# Nanobody design against a Wolinella succinogenes thioredoxin-like protein

The target is a thioredoxin-like fold domain-containing protein from Wolinella succinogenes.

Target sequence: MIPAVFWLRFYLKKPKGERMRALKVGLFIGLFWLGSALWGGAFEDSLAMAKAQNKPLVVMVSSRACPYCIRTHKQVLSRPSIQKALEGKIWLEVNRDEERLAEAIETRFVPSFFYFSPAGELLGERLGYQLPEAFLEFLLDP

The binder is a 113-residue nanobody (VHH), starting from: EVQLVESGGGVVQPGGSLRLSCVASRINFDRATIAWYRQTPGNQRDWLATIDPFGTTYYADSVKGRFTVSRDNAKNTVYLQMNSLRPEDTALYYCRDLFYSYWGQGTLVTVSS

The two are predicted to dock like this:
Amino acid sequence: MIPAVFWLRFYLKKPKGERMRALKVGLFIGLFWLGSALWGGAFEDSLAMAKAQNKPLVVMVSSRACPYCIRTHKQVLSRPSIQKALEGKIWLEVNRDEERLAEAIETRFVPSFFYFSPAGELLGERLGYQLPEAFLEFLLDP
Amino acid sequence: EVQLVESGGGVVQPGGSLRLSCVASRINFDRATIAWYRQTPGNQRDWLATIDPFGTTYYADSVKGRFTVSRDNAKNTVYLQMNSLRPEDTALYYCRDLFYSYWGQGTLVTVSS
């Protein structure tokens, strides 16, 4: 919504040197609103990226106030072995309060981790905080 | 409140270069995955490039080899270096924090003779 409205206002307020194509602007307004209504969230975009890149997607489900999510970053994701295991995989951390995931994905526990194939098939999940060794196993054999 | 501010857009000739900036505030930038998109009137937003918290980058085929995304965590900033620009790269460019579903106002890039 906001990007489509902003884009329309921007075109209407362009400098005199750029011609406004009024008929196309009217058509684009309608198409923008339809397009904006069809766009998914960060998770759906990341699934599309995973498919396009032919890479797995690893999702961490988090929230704004999550001490174990902070611990995960400081004590797990900071490990060189974990960062190495994440190479070649798309990484996404989502806020469960701002992102709608598939209904089959449990989001009541944070952090939680989900491993998707490039085709978007859920291959594995881990609910709750994971020690570095357990998380490494998850990344290597989900 | 999360804010992402794009800048660095402008008018360039075909074959030229621009560097876009995305400055983030009120997010935990060290954990952020930031993506660049572009949009023209009447079209959906096209994903261009992503950089994750570990510095790993991904590119759409349409820009691979011409665009480079990078980050400077000390400045809470992600950059999009755009080289070998073409007229079809003319668009409104957005950055997005994939943890928050928030879009800025974007920065306009015009590639024309």

The site spans the target's I90–N95 strand, the E87–K89 loop leading into it, and helical residues including D45, M49, H73, L77 and L86. Numbering is sequential along each chain and follows no antibody scheme.

All structures and binding changes here are computed, with nothing measured at the bench. Each trial mutates the working design, meaning the best binder so far.

## Trial 1: F54I

The F54I variant shows reduced predicted binding. In CDR2 of the starting design, F54 rests against target L77, Q83, L86 and W91. Isoleucine yields no reliable pose, suggesting that greasiness alone is not enough for this largely hydrophobic patch. F54 stays.

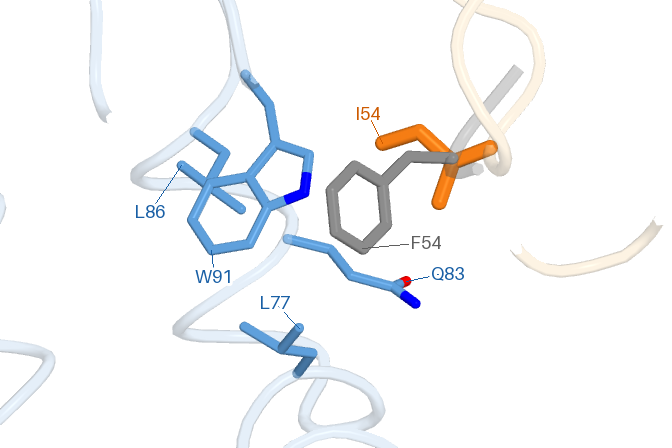
F54I beside target L77, Q83, L86 and W91, with the old side chain gray, the new one orange and target residues blue. The close-ups each come from a single predicted structure, whose polar contacts are dashed; the text goes by what most predictions agree on, which may be fewer bonds.

## Trial 2: T56Q

In terms of predicted binding, T56Q makes the binder far superior to the working design. T56, in CDR2, has no consistent partner. Q56 hydrogen-bonds to the backbone of target L86, G88 and K89 and lies against E87, probably because glutamine's longer arm carries its amide within reach. The pose also adjusts, bringing binder T50 onto target M49 and binder Y58 onto target Q53. T56Q is carried forward.

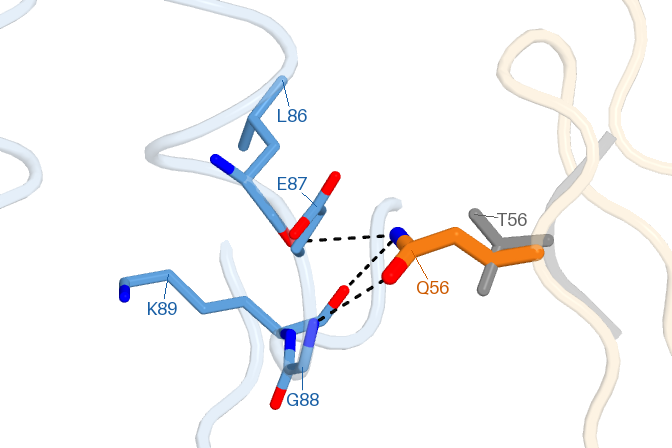
T56Q with target L86, E87, G88 and K89.

## Trial 3: Q56R

Per the model, Q56R probably impairs recognition of the target. Arginine still bonds to the backbone of target L86 and K89 but misses G88, and binder Y58 loses its packing against target Q53 and K55. Glutamine's amide both donates and accepts hydrogen bonds, which may suit this loop better than a bulkier group that only donates. Q56 stays.

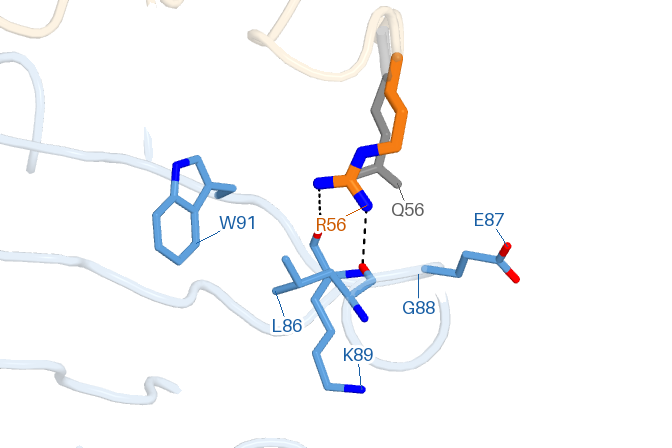
Q56R with target L86, E87, G88, K89 and W91.

## Trial 4: P53R

When P53R is introduced into the working design, modelled binding weakens. Arginine keeps this CDR2 position's contact with target W91 and adds a hydrogen bond to target H73. However, the binder moves: its R31 loses a hydrogen bond to target H73 and a salt bridge with target E93, and its F54 leaves target L77. These losses appear to outweigh the gain, and P53 is retained.

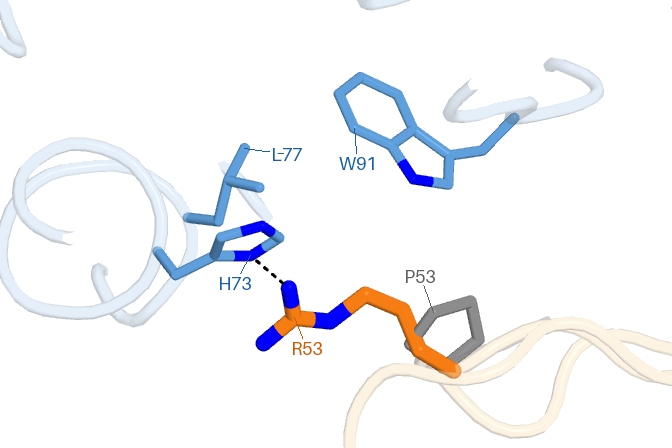
P53R with target H73, L77 and W91.

## Trial 5: F54Y

The takeaway for F54Y is that predicted binding deteriorates sharply. Phenylalanine sits against target L77, Q83, L86 and W91, whereas the tyrosine variant cannot be placed with confidence. The added hydroxyl may lack room or a polar partner there. The mutation is dropped.

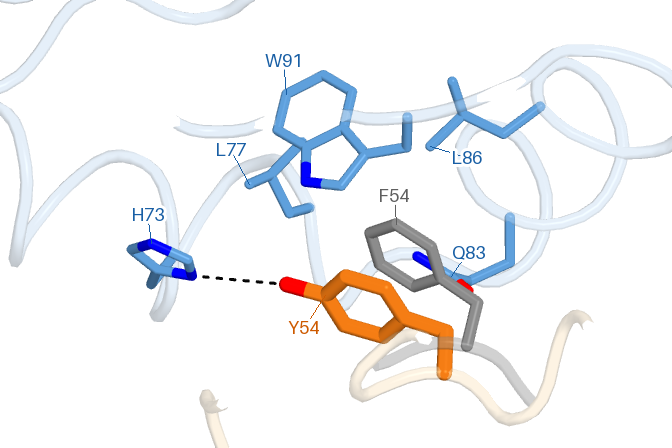
F54Y with target H73, L77, Q83, L86 and W91.

## Trial 6: L98N

The L98N variant shows essentially unchanged predicted binding. L98, in CDR3, contacts target A42 and L92. Asparagine keeps only the A42 contact, and binder Y37 stops packing against target D45. The position seems to tolerate a polar side chain of similar shape, but with no gain, L98 stays.

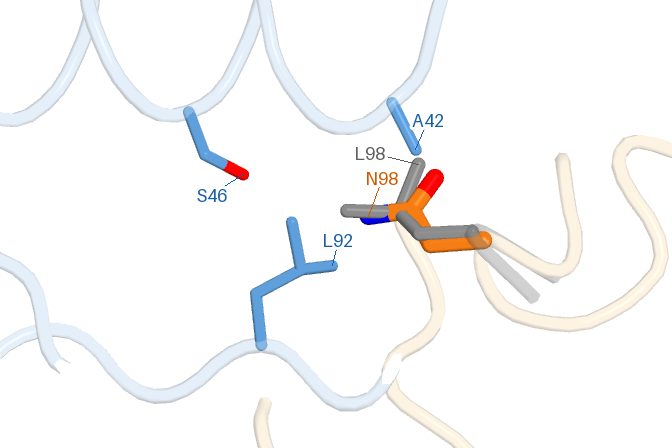
L98N with target A42, S46 and L92.

## Trial 7: L98V

L98V is expected to make the binder far inferior to the working design. Valine only grazes target A42 and L92, the pose changes, and binder Y37 again loses its packing on target D45. Since L98N shares that last loss harmlessly, shape is the likelier cause: valine is shorter than leucine or asparagine and branches closer to the backbone. L98 is kept.

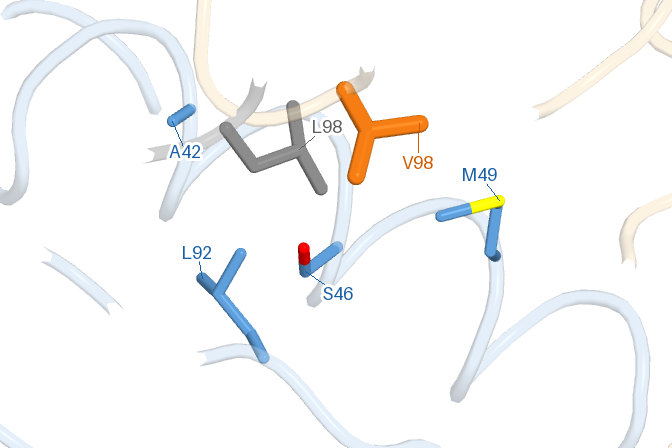
L98V with target A42, S46, M49 and L92.

## Trial 8: N28Y

According to the model, N28Y probably enhances recognition. N28, in CDR1, makes no lasting contact, and tyrosine just brushes target I70. Meanwhile binder Y37 loses its packing on target D45, and binder Q56 its bond to the target L86 backbone. These contacts do not readily explain the gain. The working design becomes N28Y/T56Q.

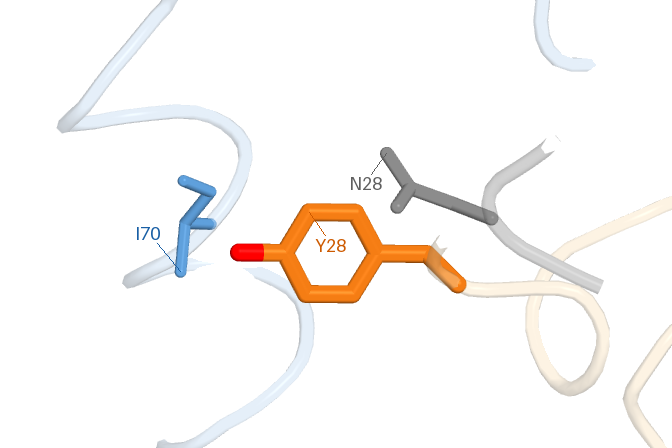
N28Y with target I70, the old binder laid onto the new pose.

## Trial 9: P53G

With P53G in the working design, computed binding is greatly weakened. Proline's ring leans on target W91, while glycine holds no stable contact and the binder repositions. Glycine may also loosen a CDR2 turn that proline keeps rigid. P53 stays.

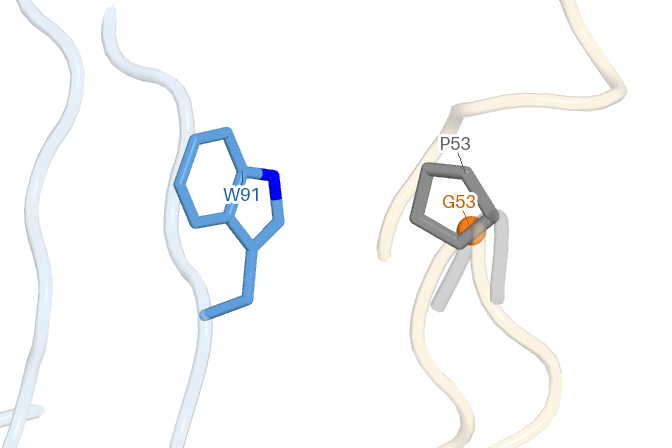
P53G with target W91.

## Trial 10: Q56V

For Q56V, the prediction is that binding deteriorates severely. Valine's side chain cannot replace glutamine's hydrogen bonds to the backbone of target G88 and K89, and it finds no other steady partner. The pose moves, and binder Y58 parts from target K55. Like the original threonine, valine is probably too short to reach the loop. Q56 is retained.

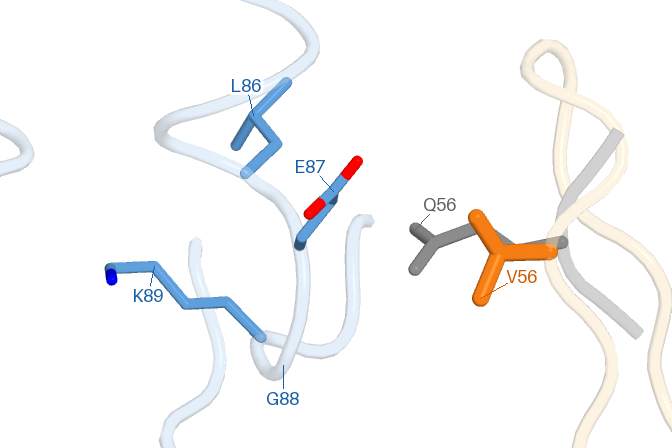
Q56V with target L86, E87, G88 and K89.

## Trial 11: Y28K

The Y28K variant shows reduced binding in the model. Lysine gives up tyrosine's light touch on target I70. In the altered pose, binder Q56 regains its bond to the target L86 backbone, but binder F99 loses target S63. A ring may suit the nonpolar neighbor better than a charge does, though so faint a contact is thin evidence. Y28 stays.

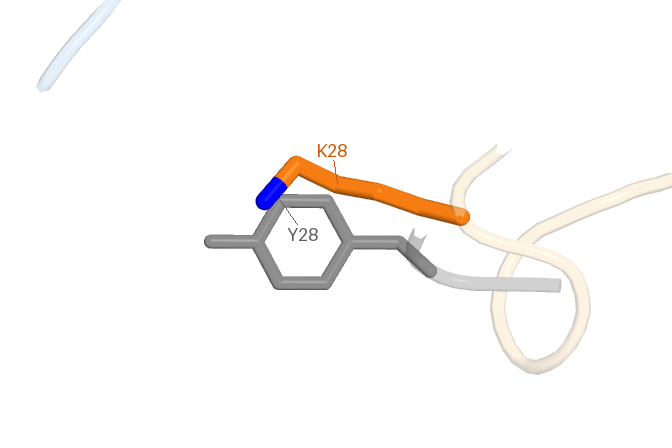
Y28K, the old binder laid onto the new pose, with no target residue close enough to draw.

## Trial 12: Y58D

In predicted binding, Y58D leaves the binder far behind the working design. Y58, in CDR2, lies against target M49, Q53, K55 and I90 and hydrogen-bonds to the K89 backbone. Aspartate gives no trustworthy pose, plausibly because it removes that broad surface and puts a charge near nonpolar side chains. The mutation is discarded.

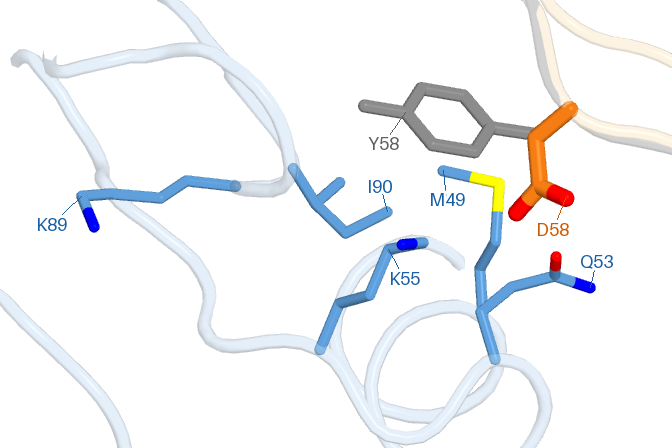
Y58D laid onto the earlier design's pose, with target M49, Q53, K55, K89 and I90.

## Trial 13: F54N

Per the model, F54N probably impairs recognition severely. With the ring gone from target L77, Q83, L86 and W91, no dependable pose emerges. A small polar amide is presumably poor cover for this patch. F54 stays.

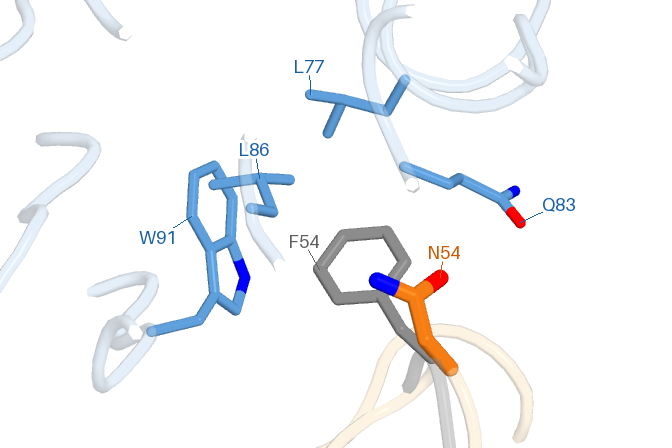
F54N laid onto the earlier design's pose, with target L77, Q83, L86 and W91.

## Trial 14: F54R

When F54R is introduced, predicted binding is much weaker. Of phenylalanine's target partners, arginine keeps only L86, and it hydrogen-bonds to the backbone of target L86 and K89. Binder Q56 loses its bonds to target G88 and K89, and binder P53 comes off target W91. Arginine seems to abandon most of the patch and compete with glutamine for the loop. F54 is kept.

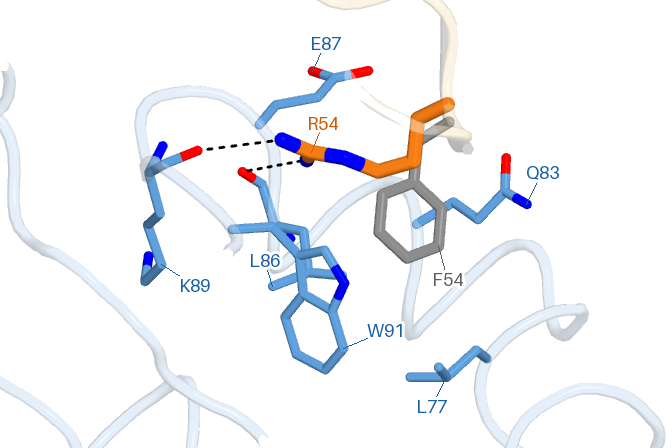
F54R with target L77, Q83, L86, E87, K89 and W91.

## Trial 15: R31Y

The takeaway for R31Y is that modelled binding improves. In the working design, R31 of CDR1 simply rests on target H73, without the polar bonds it made at the start. Tyrosine meets the same residue in a shifted pose. Its ring may fit better against histidine, although the unchanged partner leaves the cause uncertain. R31Y is carried forward.

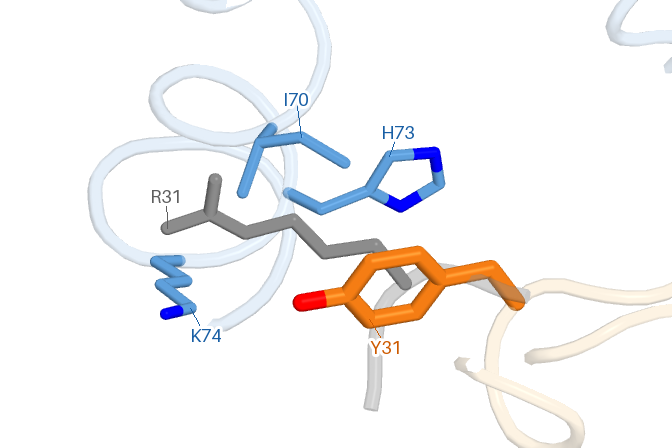
R31Y with target I70, H73 and K74.

## Trial 16: F54L

The F54L variant shows reduced computed binding. Leucine holds on to target Q83 and L86 but loses L77 and W91 as the binder resettles. It is suitably hydrophobic, yet apparently too small to span the patch. F54 stays.

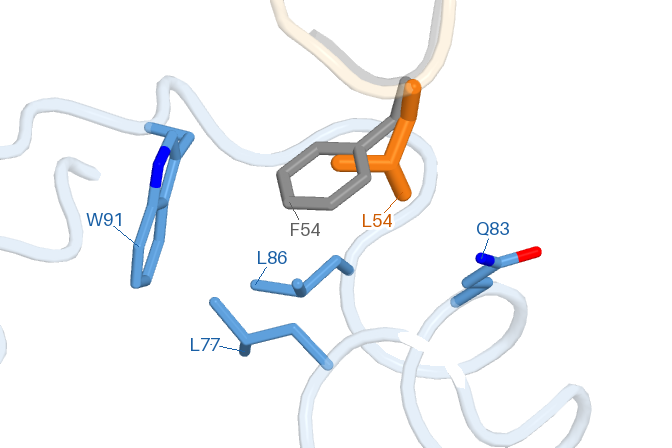
F54L with target L77, Q83, L86 and W91.

## Trial 17: Y58G

In terms of predicted binding, Y58G makes the binder inferior to the working design. Tyrosine's broad packing and its bond to the target K89 backbone give way to a glancing contact with target Q53. The pose changes, separating binder T50 from target M49 and breaking the backbone hydrogen bond of binder Y59 to target Q53. The penalty is milder than for Y58D, perhaps because glycine adds no charge. Y58 is retained.

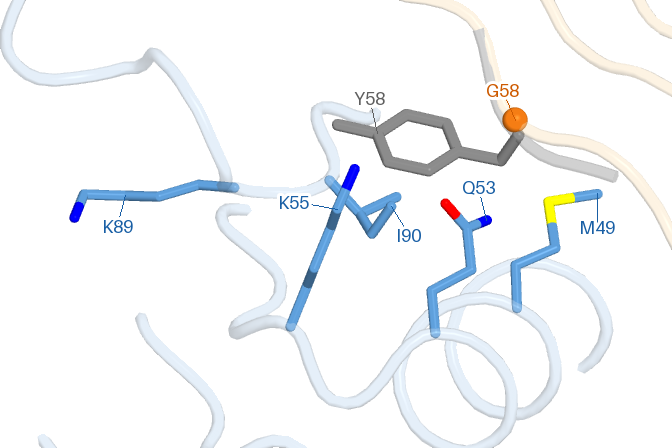
Y58G with target M49, Q53, K55, K89 and I90.

## The final design

The best design is N28Y/R31Y/T56Q. It has a confidently modelled interface and is predicted to bind far better than the start.

Final sequence: EVQLVESGGGVVQPGGSLRLSCVASRIYFDYATIAWYRQTPGNQRDWLATIDPFGQTYYADSVKGRFTVSRDNAKNTVYLQMNSLRPEDTALYYCRDLFYSYWGQGTLVTVSS

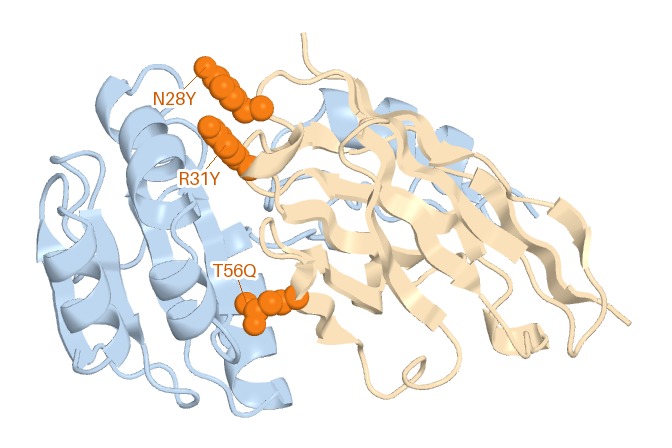
The whole final complex, target pale blue and binder pale orange, with the N28Y/R31Y/T56Q side chains as orange spheres.

## What this target wants from a binder

The predictions favor an interface built on CDR2. They prefer proline at binder position 53 against target W91, and phenylalanine at 54 across target L77, Q83, L86 and W91. Glutamine at 56 reaches the backbone of target G88 and K89, and tyrosine at 58 covers target M49, Q53, K55 and I90.

In CDR1, they favor tyrosines at 28 and 31, beside target I70 and H73, for less certain reasons. In CDR3, position 98 accepts leucine or asparagine. The final model also has a salt bridge from binder R96 to target D45 and places binder F99 along target E93–N95, though no trial tests either.

The predictions argue against aliphatic, polar or charged replacements at binder position 54, even tyrosine. They also disfavor glycine or arginine at 53, short branched residues or arginine at 56, aspartate or glycine at 58, lysine at 28 and valine at 98. A new hydrogen bond appears to be a poor trade when it displaces the contacts of neighboring residues.